The target was the U-box domain of U-box domain-containing protein 38 from Arabidopsis thaliana.

Target sequence: QPPVEFLCPISKSVMSDPVVVSSGQTFERVCVQVCRDLNFIPKLNDDEESLPDFSNIIPNLNMKSTIDTWCDTVGVS

Starting minibinder sequence: MSREFRRVARKLRRVIREYRRRPSERLALEMIVFFYRLVGISERDGGAGKEEVLRLLRIIAPYLSPAVLRVLRRKVREI

In silico complex, binder last:
Amino acid sequence: QPPVEFLCPISKSVMSDPVVVSSGQTFERVCVQVCRDLNFIPKLNDDEESLPDFSNIIPNLNMKSTIDTWCDTVGVS
Amino acid sequence: MSREFRRVARKLRRVIREYRRRPSERLALEMIVFFYRLVGISERDGGAGKEEVLRLLRIIAPYLSPAVLRVLRRKVREI
């Protein structure tokens, strides 16, 4: 069972290419790409005024390394 | 088609089944996300699986707005 911090808040799945967005959260790159292309920002919790900012993204290499290590340890691909 | 493509396609088909039973905005978003992943894999693999991508687009099209469909059609053209 993957740690919650490894899950994309949008896809609810373990991230394969985690990215940090302008508002500081980490998401799956593809999920951010979809949202940007559709000009759509999903509600992630009950606080509707606290929306993520997808204007810039940077790879989250530490998260990626941690997730990859965990996947190797438990045999998940 | 690669093993990764087939795995993601199975996930998309599962989401489609769930959406048919209980439509929701979250499931519609999941369909679009998994579709994007298939397009990306197909593009990376030189167009392998594009025929299946087009078939899946026809299947999900009734569940999506015209604006969303325009975006998805554009993504497929770039394969």

All structures and binding outcomes described here were computational predictions, and none was measured.

The helix 2 replacement p.Ile32Leu in the binder was predicted to weaken binding relative to the parent sequence, meaning the best design so far. Binder Ile32 lay against target Val34 and Leu38, and leucine kept both partners. The two side chains are equal in size and both hydrophobic, so the loss may have come from their different branching. The replacement was dropped.

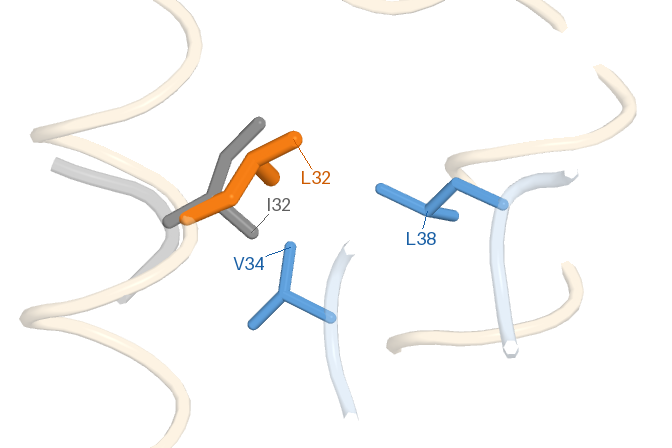
Binder p.Ile32Leu beside target Val34 and Leu38, with the old side chain in gray, the new one in orange and target residues in blue. Only one of the repeated predictions is pictured each time, with dashes for its possible hydrogen bonds; some don't hold up in repeat predictions, and the text doesn't count them.

With p.Ile32Met, the variant was modelled as a poorer binder than the parent sequence. Methionine also reached target Val34 and Leu38, so the contacts alone did not explain the result. A compact, beta-branched side chain may have fitted this patch better than a flexible one, and isoleucine stayed.

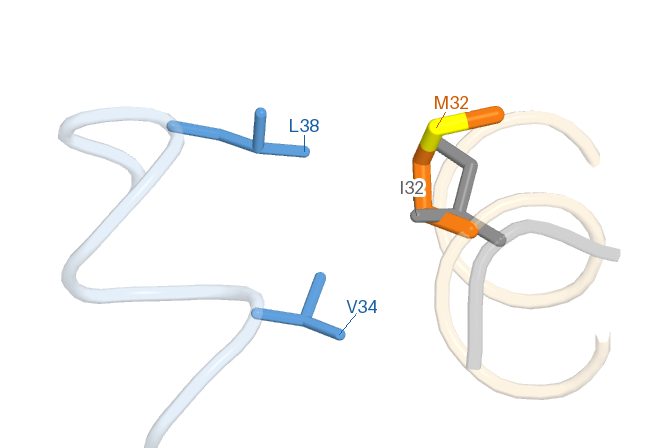
Binder p.Ile32Met with target Val34 and Leu38.

The p.Tyr36Met change in helix 2 seemed to hurt predicted binding badly. Binder Tyr36 had rested on target Gln33, Val34 and Asp37 and formed a hydrogen bond to that aspartate. The variant could not be placed reliably on the target, so its contacts were unknown. Methionine has neither the ring nor the hydroxyl of tyrosine, which suggested that an anchor had been lost. Tyrosine was retained.

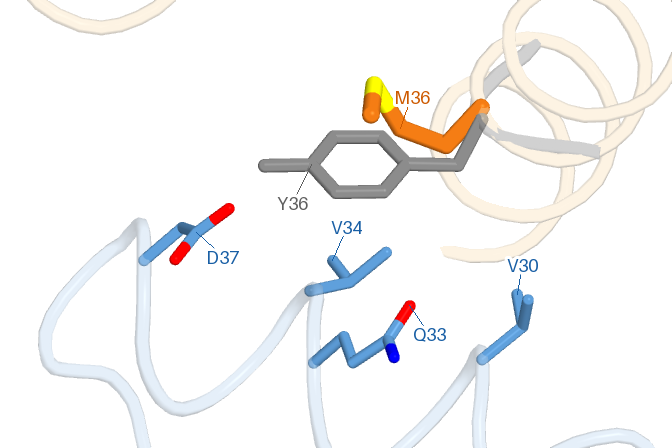
Binder p.Tyr36Met laid onto the parent's pose, with target Val30, Gln33, Val34 and Asp37.

The double replacement p.Val33Tyr/p.Tyr36His in binder helix 2 was predicted to weaken binding greatly. In the parent, binder Val33 sat against target Cys31 and Val34, close to where binder Tyr36 bonded to target Asp37. Again, no dependable pose emerged. Crowding at position 33 and the shorter reach of histidine at 36 were both plausible causes, but their effects could not be separated. Neither was kept.

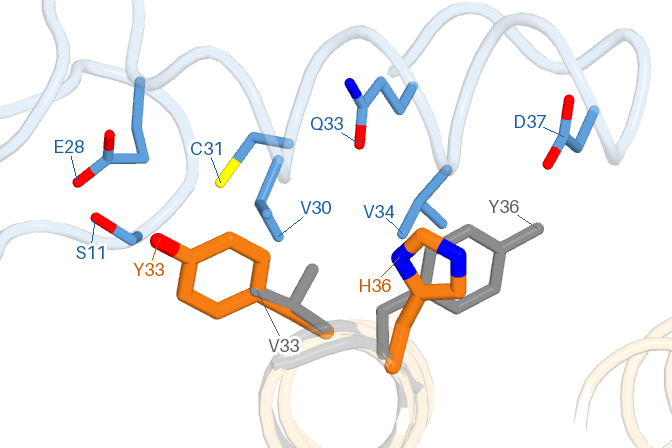
Binder p.Val33Tyr/p.Tyr36His laid onto the parent's pose, with target Ser11, Glu28, Val30, Cys31, Gln33, Val34 and Asp37.

With p.Lys75Leu in helix 4, the variant was expected to be a poorer binder than the parent sequence. Binder Lys75 only grazed target Asp37, and leucine made no lasting contact. Opposite charges attract without close packing, so the lysine may have contributed more than its light contact implied. It remained in place.

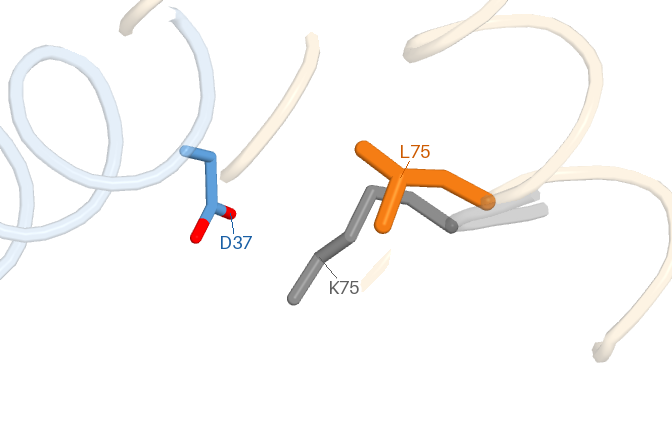
Binder p.Lys75Leu with target Asp37.

The p.Glu30Arg/p.Val68Gln change seemed to help predicted binding. In helix 2, binder Glu30 had no stable partner, whereas arginine formed a hydrogen bond to the backbone of target Ser11. In helix 4, binder Gln68 lay against target Leu38, as valine had. A long hydrogen-bond donor suits the exposed carbonyls of a loop, which offered one explanation, although neither replacement was tested alone. Both entered the parent sequence.

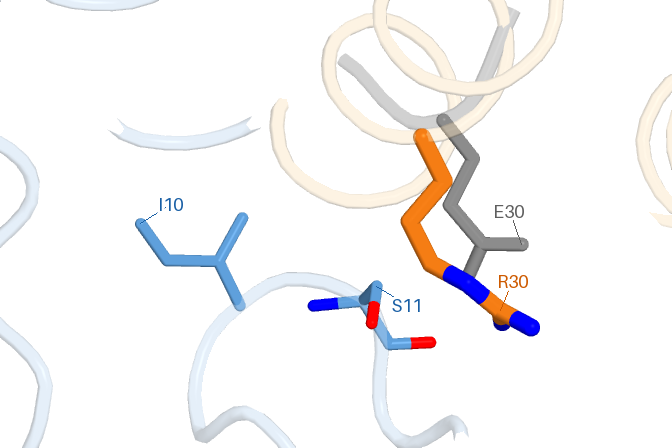
Binder p.Glu30Arg with target Ile10 and Ser11.

The helix 2 replacement p.Arg26Met in the binder was predicted to strengthen binding. Binder Arg26 had bonded to the backbone of target Pro9, but its positive charge sat near target Lys12. Methionine instead settled against target Pro42. Nearby, binder Leu29 gained contact with target Cys35, while binder Arg30 moved its backbone hydrogen bond from target Ser11 to Ile10 and itself came close to target Lys12. Since a pairing of like charges persisted, better nonpolar packing may have mattered as much as any relief of repulsion. Met26 was carried forward.

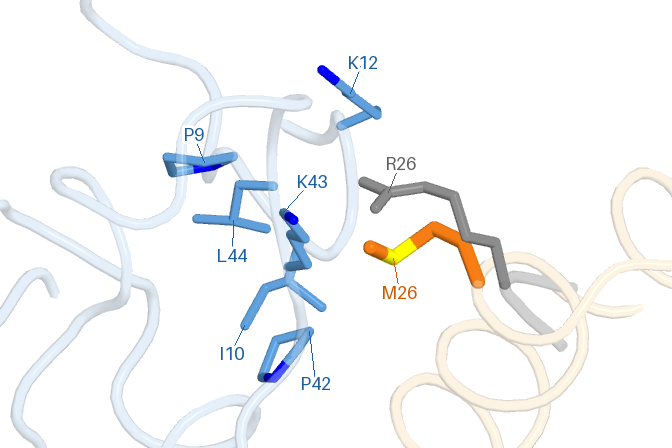
Binder p.Arg26Met with target Pro9, Ile10, Lys12, Pro42, Lys43 and Leu44.

With p.Ile32Trp, the variant was computed to be a poorer binder than the parent sequence. In this parent, binder Ile32 touched target Val34, and tryptophan extended that contact to target Leu38 and Phe40. However, binder Arg30 lost both its hydrogen bond to target Ile10 and its packing against target Ser11. The bulky ring may have shifted the helix enough to loosen its hold on that loop. The replacement was discarded.

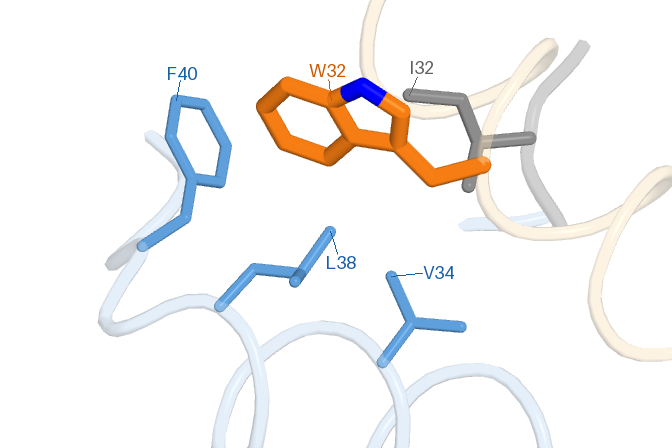
Binder p.Ile32Trp with target Val34, Leu38 and Phe40.

The p.Arg7Glu change in helix 1 seemed to make little difference to predicted binding. Binder Arg7 had brushed target Ser77, and glutamate formed a hydrogen bond to it. Such a bond may gain little when water can satisfy the same groups. The parent sequence kept Arg7.

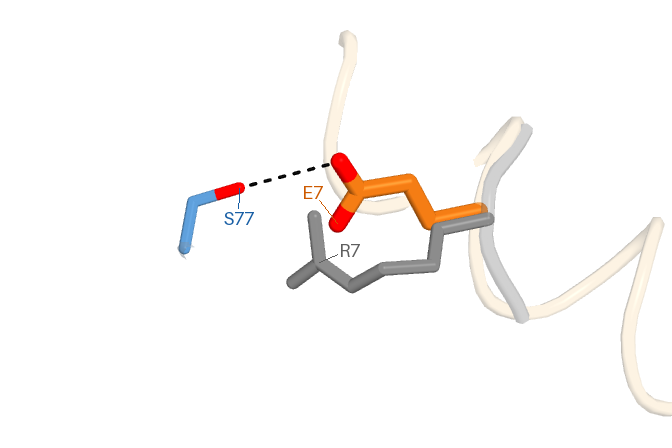
Binder p.Arg7Glu with target Ser77.

The helix 2 replacement p.Arg37Met in the binder was predicted to strengthen binding. Binder Arg37 had leaned on target Val30, whereas methionine lay against both that valine and target Glu28. Elsewhere, binder Lys11 gained a hydrogen bond to target Ser13. The arginine had shown no salt bridge to the glutamate, so an uncharged side chain probably covered this surface without the cost of partly burying a charge. Met37 joined the parent sequence.

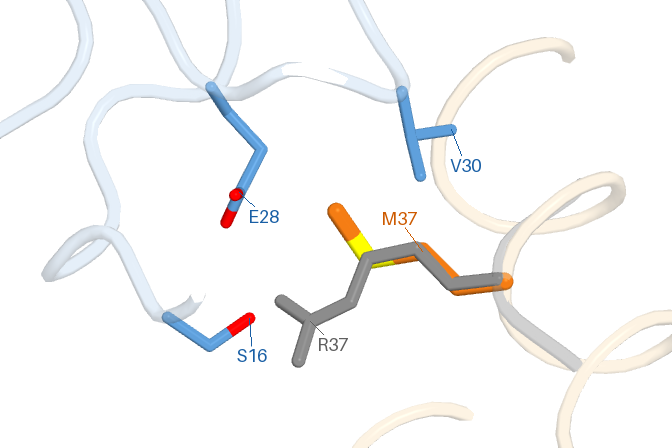
Binder p.Arg37Met with target Ser16, Glu28 and Val30.

With p.Arg30Tyr, the variant was modelled as a much poorer binder than the parent sequence. Binder Arg30 had bonded to the backbone of target Ile10 and lain along target Ser11 and Lys12, whereas tyrosine only skimmed Ile10 and Lys12. Binder Phe34 also lost contact with target Ser11, though binder Tyr36 picked up target Gln33. The arginine's hold on this loop apparently outweighed any repulsion from the target lysine, and it was retained.

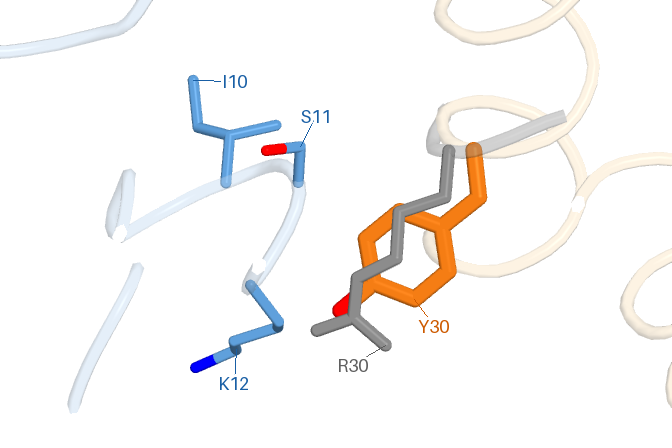
Binder p.Arg30Tyr with target Ile10, Ser11 and Lys12.

The p.Met1Pro/p.Asp45His change seemed to leave predicted binding about where it was. Binder position 1, in the N-terminal loop, and position 45, in helix 2, made no persistent contact with the target before or after, consistent with the neutral result. Neither replacement was adopted.

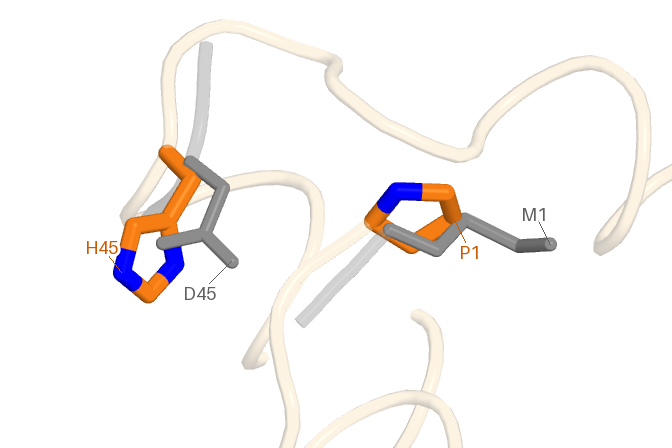
Binder p.Met1Pro/p.Asp45His, with no target residue near enough to be drawn.

The helix 2 replacement p.Val33Met in the binder was predicted to weaken binding. Methionine preserved the valine's contact with target Cys31 but gave up target Val34, reaching target Ser11 and Val30 instead. Binder Phe34 lost its own contact with that serine, and the hydrogen bond from binder Lys11 to target Ser13 disappeared. The longer side chain may have displaced its neighbours at a site that valine already filled. Valine stayed.

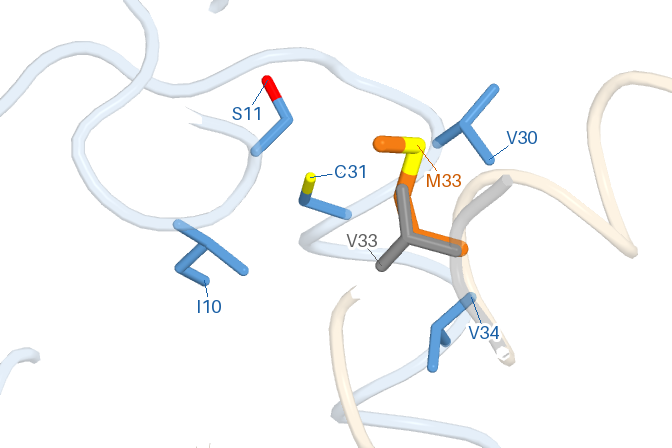
Binder p.Val33Met with target Ile10, Ser11, Val30, Cys31 and Val34.

With p.Tyr36Leu, the variant was expected to be a far poorer binder than the parent sequence. Binder Tyr36 had spanned target Val30, Val34 and Asp37 and bonded to the aspartate, while leucine made only glancing contact with Val34. Binder Val71 also lost target Asp37, and binder Arg30 was no longer close to target Lys12. As with methionine at this position, hydrophobicity alone appeared unable to substitute for a ring tipped with a hydrogen-bond donor. The variant was set aside.

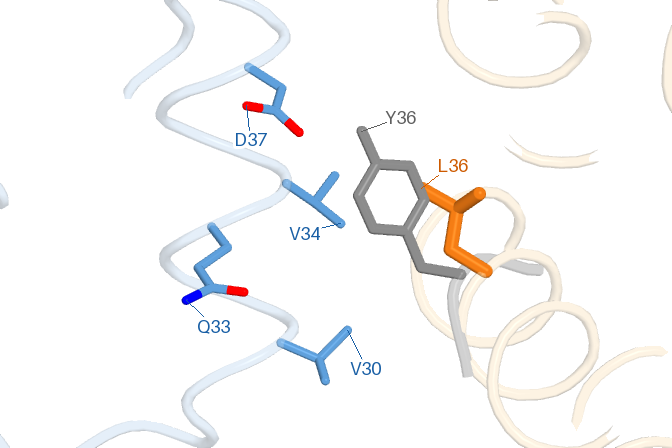
Binder p.Tyr36Leu with target Val30, Gln33, Val34 and Asp37.

The helix 1 replacement p.Lys11Leu in the binder was predicted to leave binding roughly as it was. Leucine could not form the lysine's hydrogen bond to target Ser13 and scarcely reached that residue, which suggested that the bond was worth little. The parent sequence was unchanged.

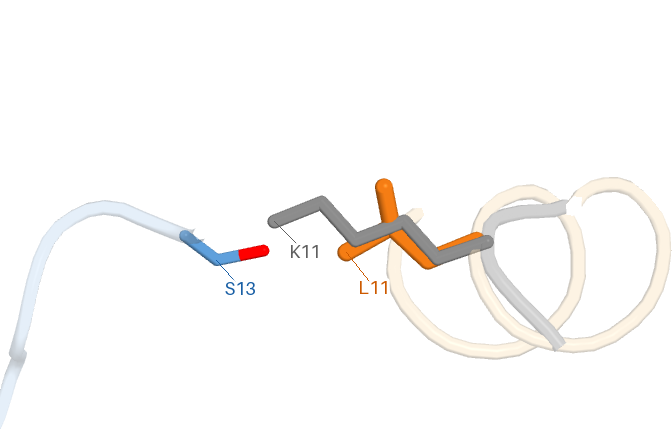
Binder p.Lys11Leu with target Ser13.

With p.Ile32Met/p.Phe34Tyr in helix 2, the variant was computed to be a poorer binder than the parent sequence. Binder Met32 kept the contacts with target Val34 and Leu38. Binder Tyr34 exchanged the phenylalanine's packing against target Ser11 for a hydrogen bond to target Ser13, which lost its bond to binder Lys11. Binder Met26 and Tyr36 gained contact with target Ile10 and Gln33, respectively, and binder Arg30 no longer sat near target Lys12. Because p.Ile32Met alone had been unfavorable in an earlier parent, it could have accounted for the loss, leaving the effect of the tyrosine unresolved. Neither replacement was kept.

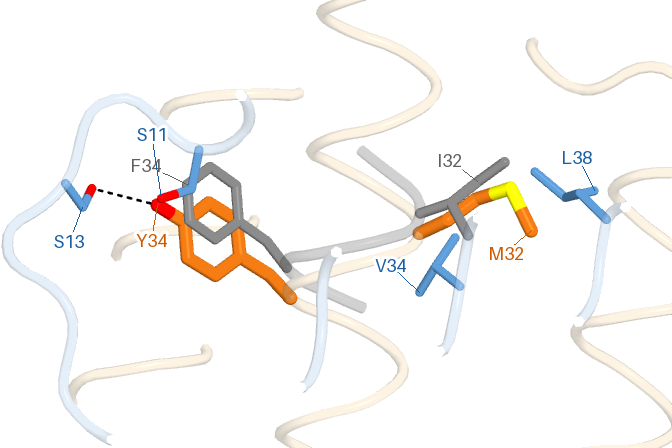
Binder p.Ile32Met/p.Phe34Tyr with target Ser11, Ser13, Val34 and Leu38.

The best design overall carried p.Arg26Met/p.Glu30Arg/p.Arg37Met/p.Val68Gln. It was predicted to bind far better than the starting sequence, and its interface was modelled with confidence.

Final sequence: MSREFRRVARKLRRVIREYRRRPSEMLALRMIVFFYMLVGISERDGGAGKEEVLRLLRIIAPYLSPAQLRVLRRKVREI

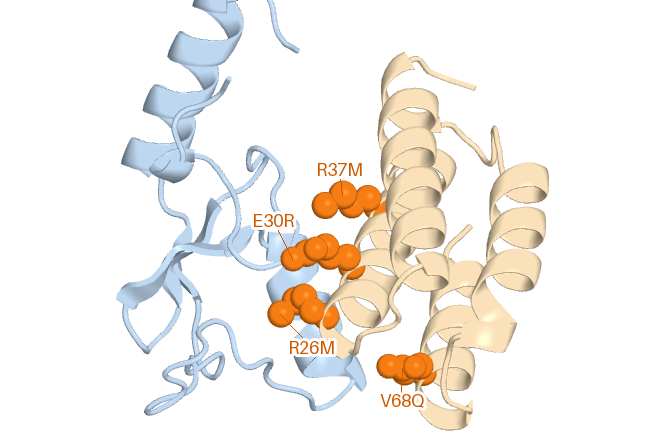
The final complex, with the target in pale blue, the binder in pale orange and the side chains that differed from the start as orange spheres.

Taken together, the predictions favored a binder whose helix 2 carried most of the interface through two anchors. One was tyrosine at position 36, lying on the target helix and bonding to target Asp37. The other was arginine at position 30, reaching the loop backbone at target Ile10. Between them, the predictions preferred compact, beta-branched side chains: isoleucine at 32 against target Val34 and Leu38, and valine at 33 against target Cys31 and Val34. At flanking binder positions 26 and 37, they preferred methionine to arginine. Further packing came from binder Glu25 and Leu29 around target Phe40, binder Phe34 on target Ser11, and binder Gln68 and Val71 on target Leu38, although none of these positions was varied alone.

The predictions weighed most heavily against aliphatic side chains at binder position 36 and tyrosine at 30. They also disfavored leucine, methionine or tryptophan at 32, methionine at 33, and leucine in place of binder Lys75 near target Asp37. Peripheral hydrogen bonds to target Ser13 or Ser77 made little difference, and extra contacts from a larger side chain were not favored when neighbouring residues lost their hold on the target loop.